Our starting design is a nanobody of 112 residues, modelled with its three CDR loops and part of its framework against a 4'-phosphopantetheinyl transferase family protein from Vogesella, or possibly one domain of it.

Here is the target: MNTLILLDRLPDPLMQDGVAQREALKTLGRQLALQAASQLISLPLRHFALDSDKPHYLLLEGAPAPLGLSISHSGPWVAAAVSACRPLGLDIEQTTRSRNADDLAELLSADEAAWLAAQPEDSLPGDPFWCIWTLKEALGKYCGRRWETPQQTGSIHQLDHYAAHLALPDSGLILAITAPAALDCQLQCGQQKAARVKLQPWPGYLRR

And here is the nanobody: EVQLVESGGGLVQAGGSLRLSCVASGIDLSLGSNAWYRQPPGNERDWVATIFQDLTFYADSVKGRFTVSRDNAKNTLYLQMNSLEPEDTATYYCWDNLYEIWGQGTLVTVSS

Folding the sequences together gives this model.
């Protein structure tokens, strides 16, 4: 694999205090990013740091590392992706969040809506809304457009990129990752290998 | 078949030098991160050096004495070991992170 995604969650007591929760999510995300970098290239943790500014990037011996980084959280869950390729976009979302039927229509451009309606049953790795939402969020991070919403990103079909989705039903999560190349990604939850995916040219991986 | 094969180990006096080689078959070393580890007799495997793209990194115990390099045309990882000490006695292994594969190792013995 040339890309490692580490996923973990906060313990239940930290979920009760919004200020403590936000700081704990940030701390866990930084820890996962450093662990992922260390594991990916077989180099001890002490060689890595994170720049505190946004967007985050990895430092290697005090200089910018030649590694892609993206960190995302949803509820108690945090994921960090580190890759030999950059830029890199990652988003995770809880699929159990309440939705109304109009949210998907407002999210999609006309060509995205037509494409989605043409997809065979079970062609998507989960709920179509969360598939498109997570991808648009990941693309925002990949493009460096942190101030844009998924609705403002425009059609996902207009961008030349590679992507993959993972549905994680045991955690109630969906994950999207995007990059300029066909990455070979390993997902780990805690210390356990949870999934392996290869990014495909968009929109090719959603066809049957 | 995918494999890594180390060579160049042997017996050497303290202060001497050796050059280890790791030849890869069925994989391209340049696509990943490559590392040398060593296992002293009766001990666990310790990290020695890593090469990633054009960057090299070393354990504190070998800095200034060991040099890791890669020849992409020959698909070969090298470890130049200078000023060898008895505590450098170990079986040396090469590692590729992309394919998650170890070599079989080459024994280095440094005599007093």
């Amino acid at each position: 694999m040339n890309t490692l995604i580490l996923l973990d969650r906060l313990p239940d007591p930290l979920m009760q205090d919004g200020v403590a929760q936000r700081e704990a999510l940030k701390t866990l995300g930084r820890q996962l990013a450093l662990q992922a970098a260390s594991q990916l290239i077989s180099l001890p943790l002490r060689h890595f740091a994170l720049d505190s500014d946004k967007p985050h990037y990895l430092l290697l011996e005090g200089a910018p590392a030649p590694l892609g980084l993206s960190i995302s959280h949803s509820g108690p869950w945090v994921a960090a992706a580190v890759s030999a390729c950059r830029p890199l976009g990652l988003d995770i979302e809880q699929t159990t969040r309440s939705r109304n039927a109009d949210d998907l229509a407002e999210l999609l451009s006309a060509d995205e809506a037509a494409w989605l309606a043409a997809q065979p049953e079970d062609s998507l790795p989960g709920d179509p809304f969360w598939c498109i939402w997570t991808l648009k969020e990941a693309l925002g991070k990949y493009c460096g457009r942190r101030w844009e919403t998924p609705q403002q990103t425009g059609s996902i079909h207009q961008l030349d990129h590679y992507a993959a989705h993972l549905a994680l039903p045991d955690s109630g999560l969906i994950l999207a990752i995007t990059a300029p190349a066909a990455l070979d990604c390993q997902l780990q939850c805690g210390q356990q290998k949870a999934a392996r995916v290869k990014l495909q040219p968009w929109p090719g991986y959603l066809r049957r | 078949e995918v494999q890594l094969v180390e060579s160049g180990g042997g017996l050497v006096q303290a202060g001497g030098s050796l050059r280890l080689s790791c030849v890869a078959s069925g994989i391209d070393l340049s696509l990943g991160s490559n590392a040398w580890y060593r296992q002293p007799p009766g001990n666990e495997r310790d990290w020695v050096a890593t090469i990633f793209q054009d960057l090299t990194f070393y354990a504190d115990s070998v800095k200034g004495r060991f040099t890791v390099s890669r020849d992409n045309a020959k698909n070969t990882l090298y470890l130049q070991m200078n000023s060898l000490e008895p505590e450098d006695t170990a079986t040396y292994y090469c590692w590729d992170n992309l394919y998650e594969i170890w070599g079989q190792g080459t024994l280095v013995t440094v005599s007093s």

Numbering runs sequentially along each chain, with no antibody scheme. Every structure and verdict here comes from computation, and no affinity has been measured.

The nanobody sits where a target helix ends, at L40 and I41, and runs into a loop, S42 to P44. Binder residues S33, T50 and N97 hydrogen-bond to that stretch of backbone, W95 bonds to S42, and W47 covers L43 and P44. In CDR2, F52, Q53 and L55 gather around the target's P66, with F57 nearby. In CDR3, L98 reaches the target's M1 and N2.

Each mutant makes one substitution in the binder and is compared with the baseline, the best design so far.

Carrying F52N, the binder is predicted to bind worse than the baseline. The phenylalanine lies against the target's I41, P66 and L67, all nonpolar. With asparagine, no reliable pose emerges, so we can only infer that a small amide is a poor cover for this greasy patch.

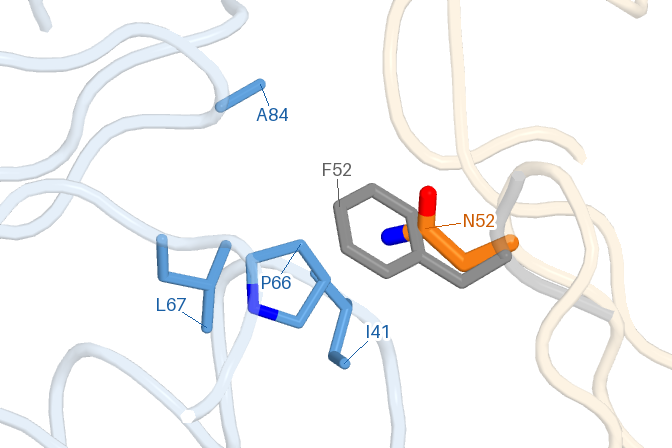
F52N laid onto the earlier pose near target I41, P66, L67 and A84, with the old side chain gray, the new one orange and target residues blue. In every panel, a dashed line is a polar contact in that particular model; the discussion ignores those that don't recur across predictions.

Following T50N, the modelled complex is less stable. T50 hydrogen-bonds to the backbone of target S42, and the mutant cannot be placed with confidence. Asparagine can form hydrogen bonds too, but its different reach and shape may not suit this one.

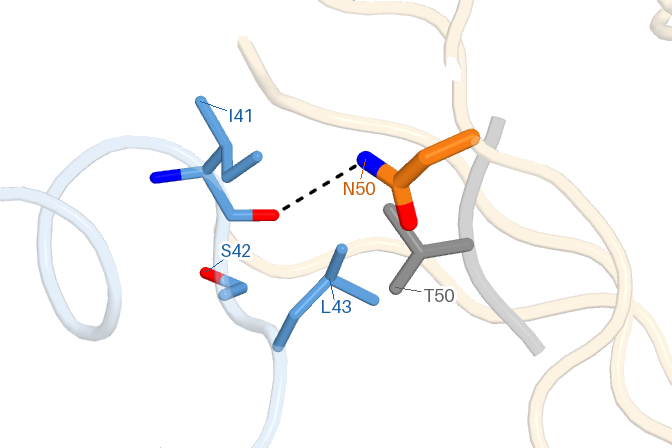
T50N beside target I41, S42 and L43.

S33F likely makes the nanobody a much looser binder. The serine, in CDR1, nestles against target I41 and bonds to its backbone. The mutant has no trustworthy pose, plausibly because a ring removes the hydroxyl and needs far more room.

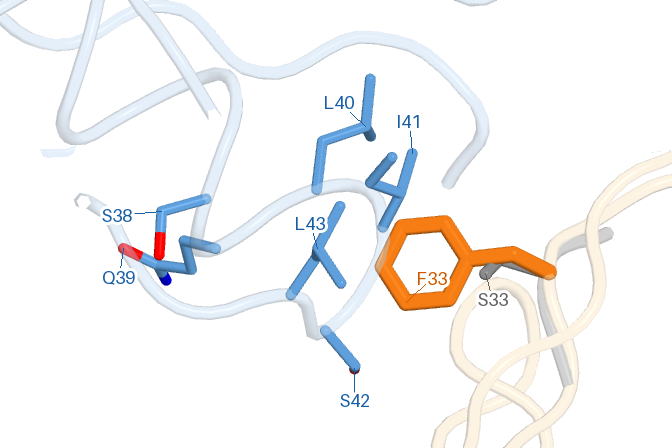
S33F laid onto the earlier pose, with target S38 through L43.

Q53E gives a far better binder, by prediction. The glutamine touches target P66, whereas the glutamate lies against N2 and A84, and binder S33 gains a hydrogen bond to the backbone of target S42. The new charge forms no salt bridge, so the benefit may come from a resettling of the interface. We carry Q53E forward as the baseline.

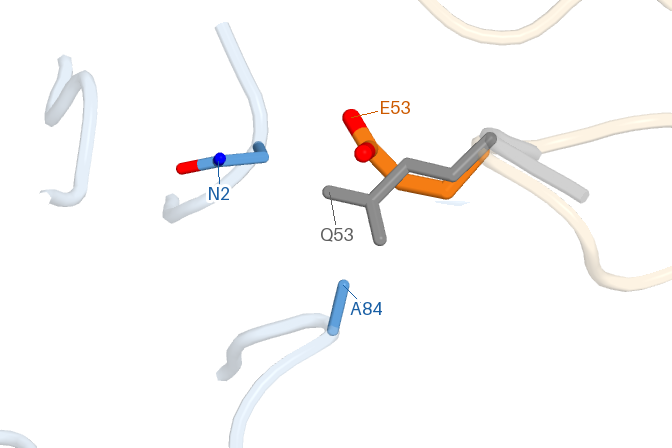
Q53E near target N2 and A84, with the old binder laid onto the new pose.

For the E53R mutant, binding probably deteriorates sharply. In place of the glutamate beside target N2 and A84, we have a longer, positive side chain and no dependable pose. Since glutamine also trails glutamate, this site may prefer a negative charge, though arginine's length could matter too.

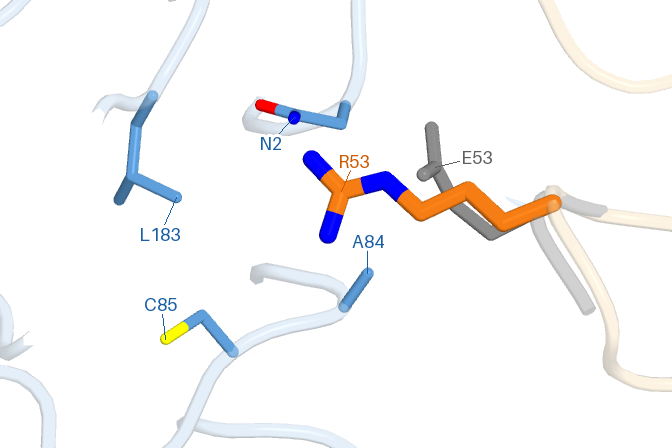
E53R laid onto the earlier pose, near target N2, A84, C85 and L183.

With W95R, the binder is expected to bind far worse than the baseline. This CDR3 tryptophan both rests against target S42 and hydrogen-bonds to it. Arginine gives no convincing placement. It has hydrogen-bond donors to spare, which suggests that the rigid, uncharged ring matters as well.

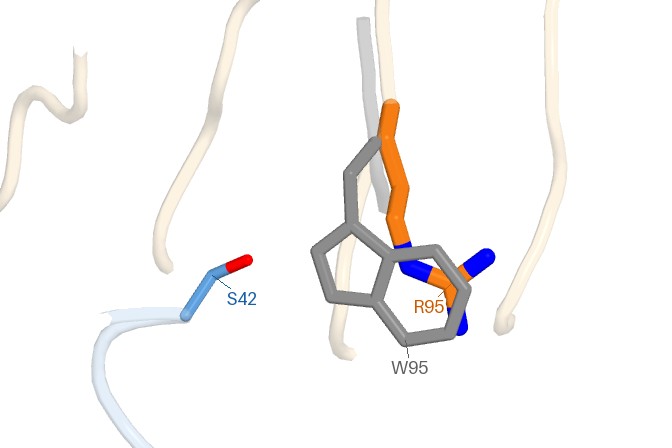
W95R beside target S42.

After S33G, the computed complex is much less stable. In this baseline, S33 bonds to the backbone of target L40 and S42, makes a further hydrogen bond to S42, and touches I41. Glycine leaves the pose uncertain. It cannot crowd anything, so the likely cost is the missing hydroxyl, perhaps along with a floppier loop.

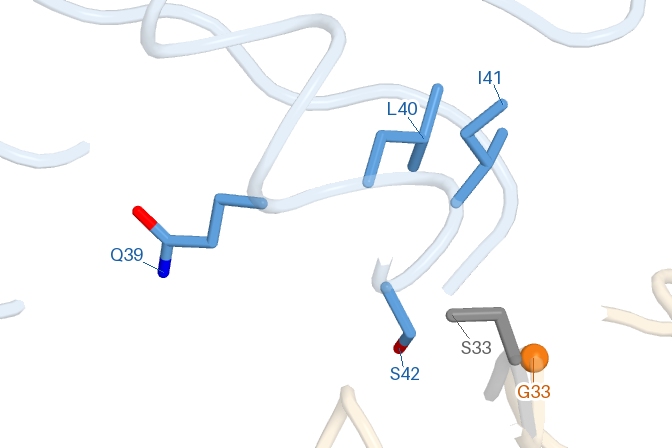
S33G laid onto the earlier pose, with target Q39, L40, I41 and S42.

F57I likely loosens binding a great deal. The phenylalanine now spans target I41, L60 and P66, and the isoleucine mutant finds no settled pose. Being hydrophobic seems insufficient here: a shorter, branched side chain may fail to bridge those residues.

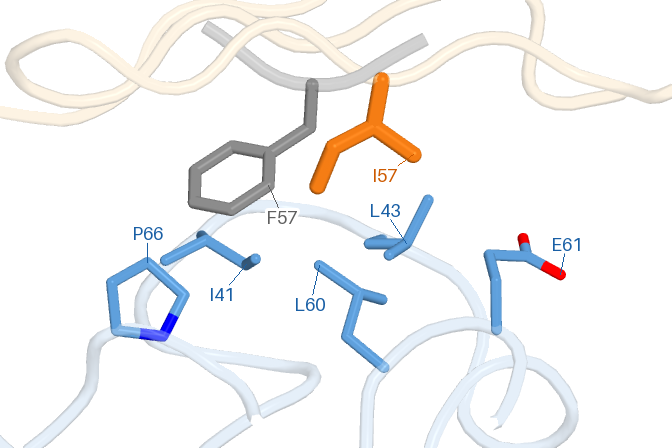
F57I among target I41, L43, L60, E61 and P66.

L31N yields a much worse predicted binder. Leucine and asparagine make the same backbone-to-backbone hydrogen bond with target M1, so the local contact doesn't explain the drop. Elsewhere, binder A35 leaves target S42, and the salt bridge between binder D46 and target R46 disappears. Those distant losses may contribute.

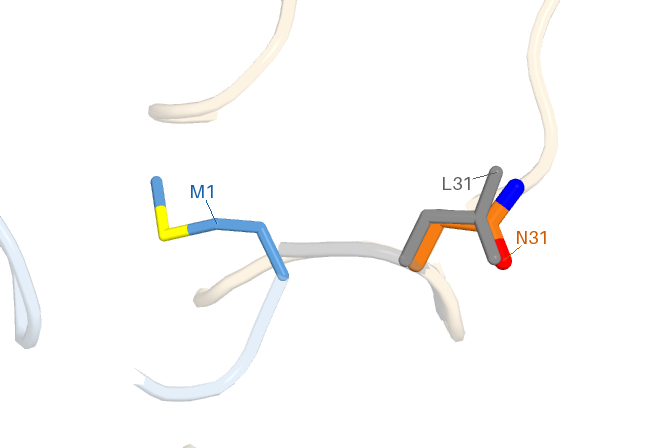
L31N beside target M1.

For the G32H mutant, binding probably falls off steeply. The glycine only grazes target M1, and histidine yields no credible pose. There may be no room for a ring, or CDR1 may need a backbone shape that glycine adopts most easily.

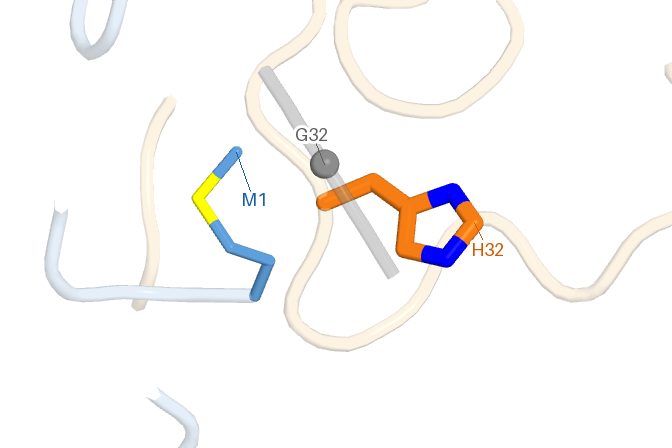
G32H beside target M1.

Carrying E100Y, the binder is predicted to bind far worse. This CDR3 glutamate makes only a glancing contact with target Q39, yet the tyrosine mutant cannot be positioned reliably. So light a contact doesn't account for the result, though lost charge and added bulk are both candidates.

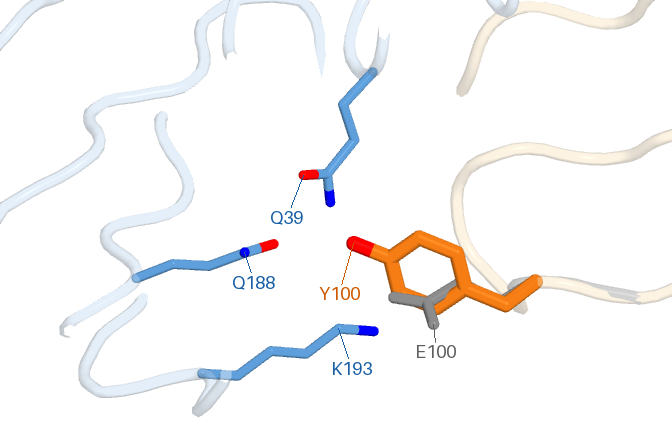
E100Y laid onto the earlier pose, near target Q39, Q188 and K193.

Following L31E, the modelled complex is more stable. The backbone bond to target M1 remains, while binder A35 loses touch with target S42 and binder E53 with target A84. These contacts don't explain the gain. Since asparagine fares badly here, polarity alone is an unlikely reason. The negative charge might suit the target's nearby amino terminus, but no salt bridge appears there. L31E joins Q53E in the baseline.

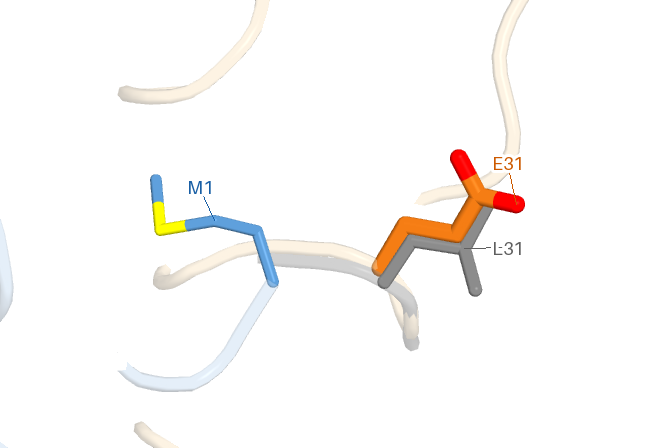
L31E beside target M1.

S33I likely makes for a far looser binder. Isoleucine might seem a natural partner for target I41, but it cannot supply serine's side-chain hydrogen bonds around L40 and S42, and no firm pose results. Phenylalanine, glycine and isoleucine differ widely in size and all lack a hydroxyl, which points to that group as the need.

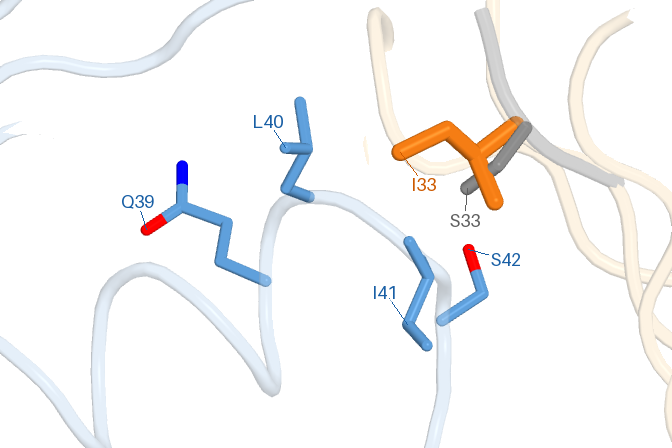
S33I laid onto the earlier pose, with target Q39, L40, I41 and S42.

F52V gives a much worse binder in the prediction. The ring by now contacts target N2, L40, I41 and A84, and valine keeps only A84. Binder E53 gains a hydrogen bond to N2, and both E53 and L55 meet A84, but S33 loses its contact with I41 and its bonds to S42. Taken with F52N, this suggests that a large ring is needed to fill the site, and that it may also steady S33.

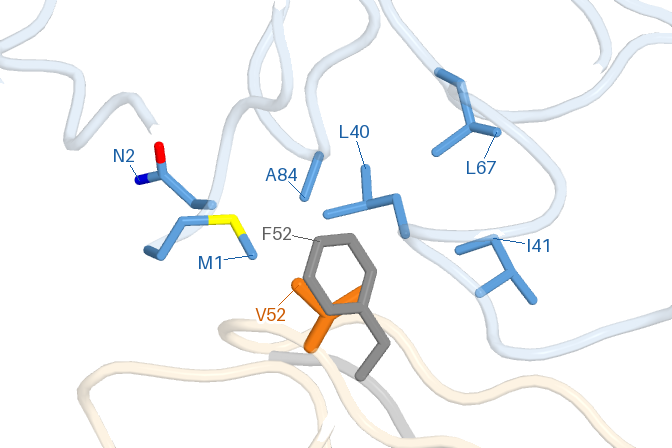
F52V among target M1, N2, L40, I41, L67 and A84.

For the N34I mutant, binding probably deteriorates badly. Neither side chain has a lasting contact with the target. Even so, binder E31 loses its backbone bond to target M1, and binder T50 and W95 lose their hydrogen bonds to target S42. I infer that N34 helps hold the binding surface in shape from behind.

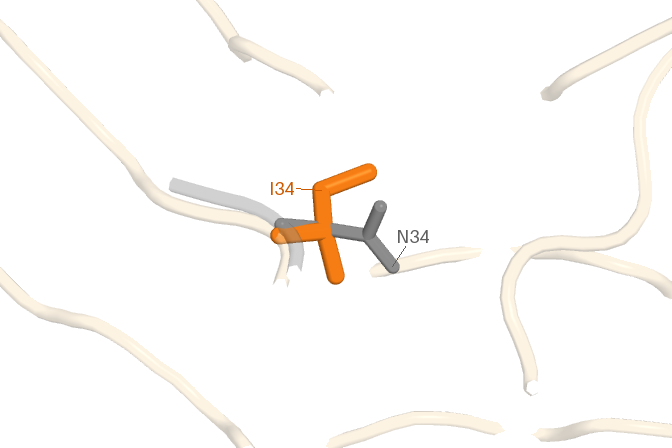
N34I, with no target residue close enough to be drawn.

With F57W, the binder is expected to bind worse than the baseline. Tryptophan keeps phenylalanine's contacts with target I41, L43 and L60 but gives up P66. Binder T50 gains a contact with target S42, while binder Y37 loses its hold on S42 and P44, and binder D46 its salt bridge to target R46. The larger ring may nudge the framework away. Still, the penalty is milder than isoleucine's on the earlier baseline, consistent with a preference for aromatics.

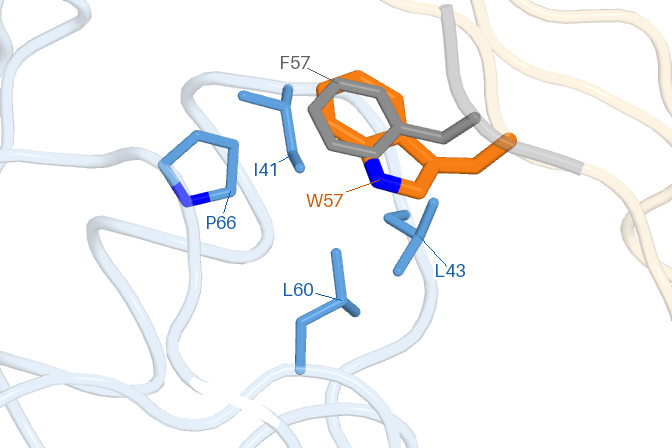
F57W among target I41, L43, L60 and P66.

After G32S, the computed complex is far less stable. Glycine again just brushes target M1, and the serine mutant has no well-defined pose. With both a small and a large replacement disfavored, this position seems to need glycine's backbone freedom or its lack of a side chain.

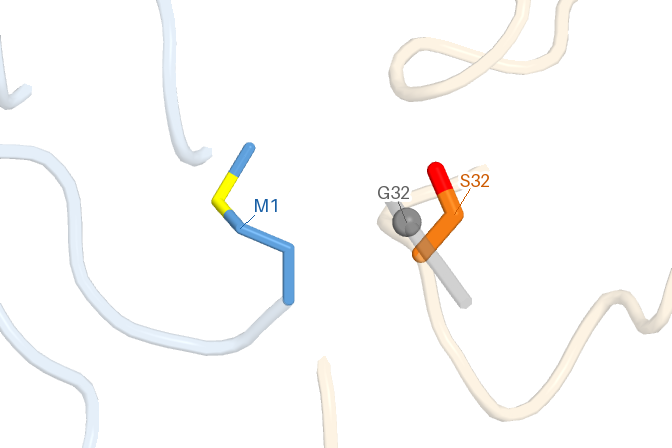
G32S beside target M1.

E53R, now made alongside E31, likely produces a much looser binder. Here the glutamate contacts only target N2, and arginine once more leaves the placement unresolved. Seeing this in both backgrounds strengthens the inference that a long, positive side chain is unwelcome.

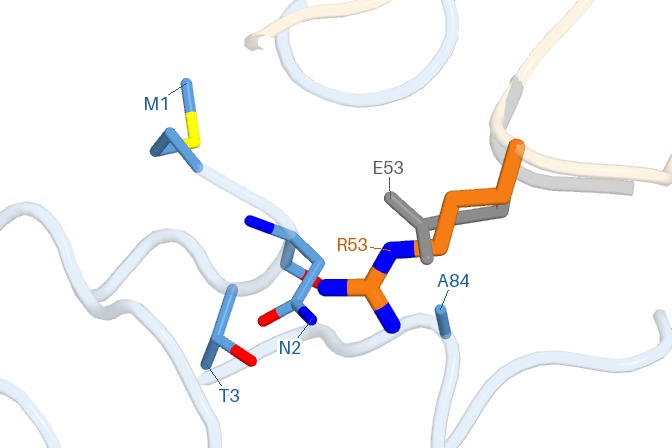
E53R laid onto the earlier pose, near target M1, N2, T3 and A84.

The best design overall carries Q53E and L31E. It is predicted to bind far better than the start, with moderate confidence in its interface.

Its sequence is: EVQLVESGGGLVQAGGSLRLSCVASGIDLSEGSNAWYRQPPGNERDWVATIFEDLTFYADSVKGRFTVSRDNAKNTLYLQMNSLEPEDTATYYCWDNLYEIWGQGTLVTVSS

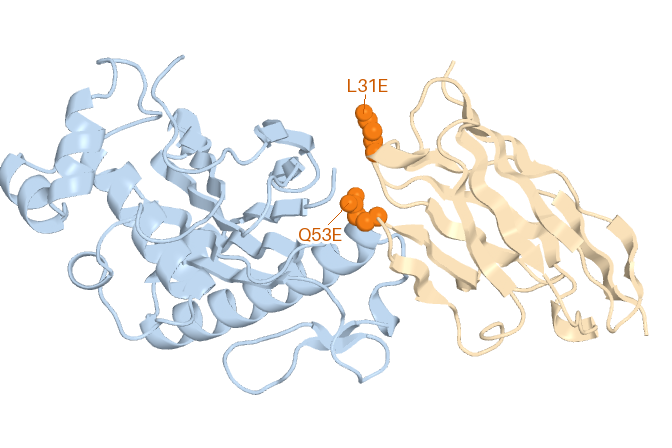
The whole final complex, with the target pale blue, the binder pale orange and the side chains that differ from the start as orange spheres.

So what does this target want? The predictions favor a binder that grips the helix end and loop from target Q39 to S42 with hydrogen bonds, many of them to backbone. That calls for small hydroxyl side chains at binder positions 33 and 50, and tryptophan at 95. Next to these, they favor phenylalanine at 52, over target L40 and I41, and at 57, across I41, L43, L60 and P66. Binder Y37, D46, W47, L55, N97 and L98 extend the modelled interface, though no mutant tests them.

Near the target's M1 and N2, the predictions favor glutamate at binder positions 31 and 53, for reasons the contacts leave open. They also favor keeping G32, N34 and E100, which have little or no direct contact. What they advise against is losing the hydroxyl at 33, shrinking either phenylalanine, enlarging the ring at 57, or putting asparagine at 31 or 50 or arginine at 53 or 95.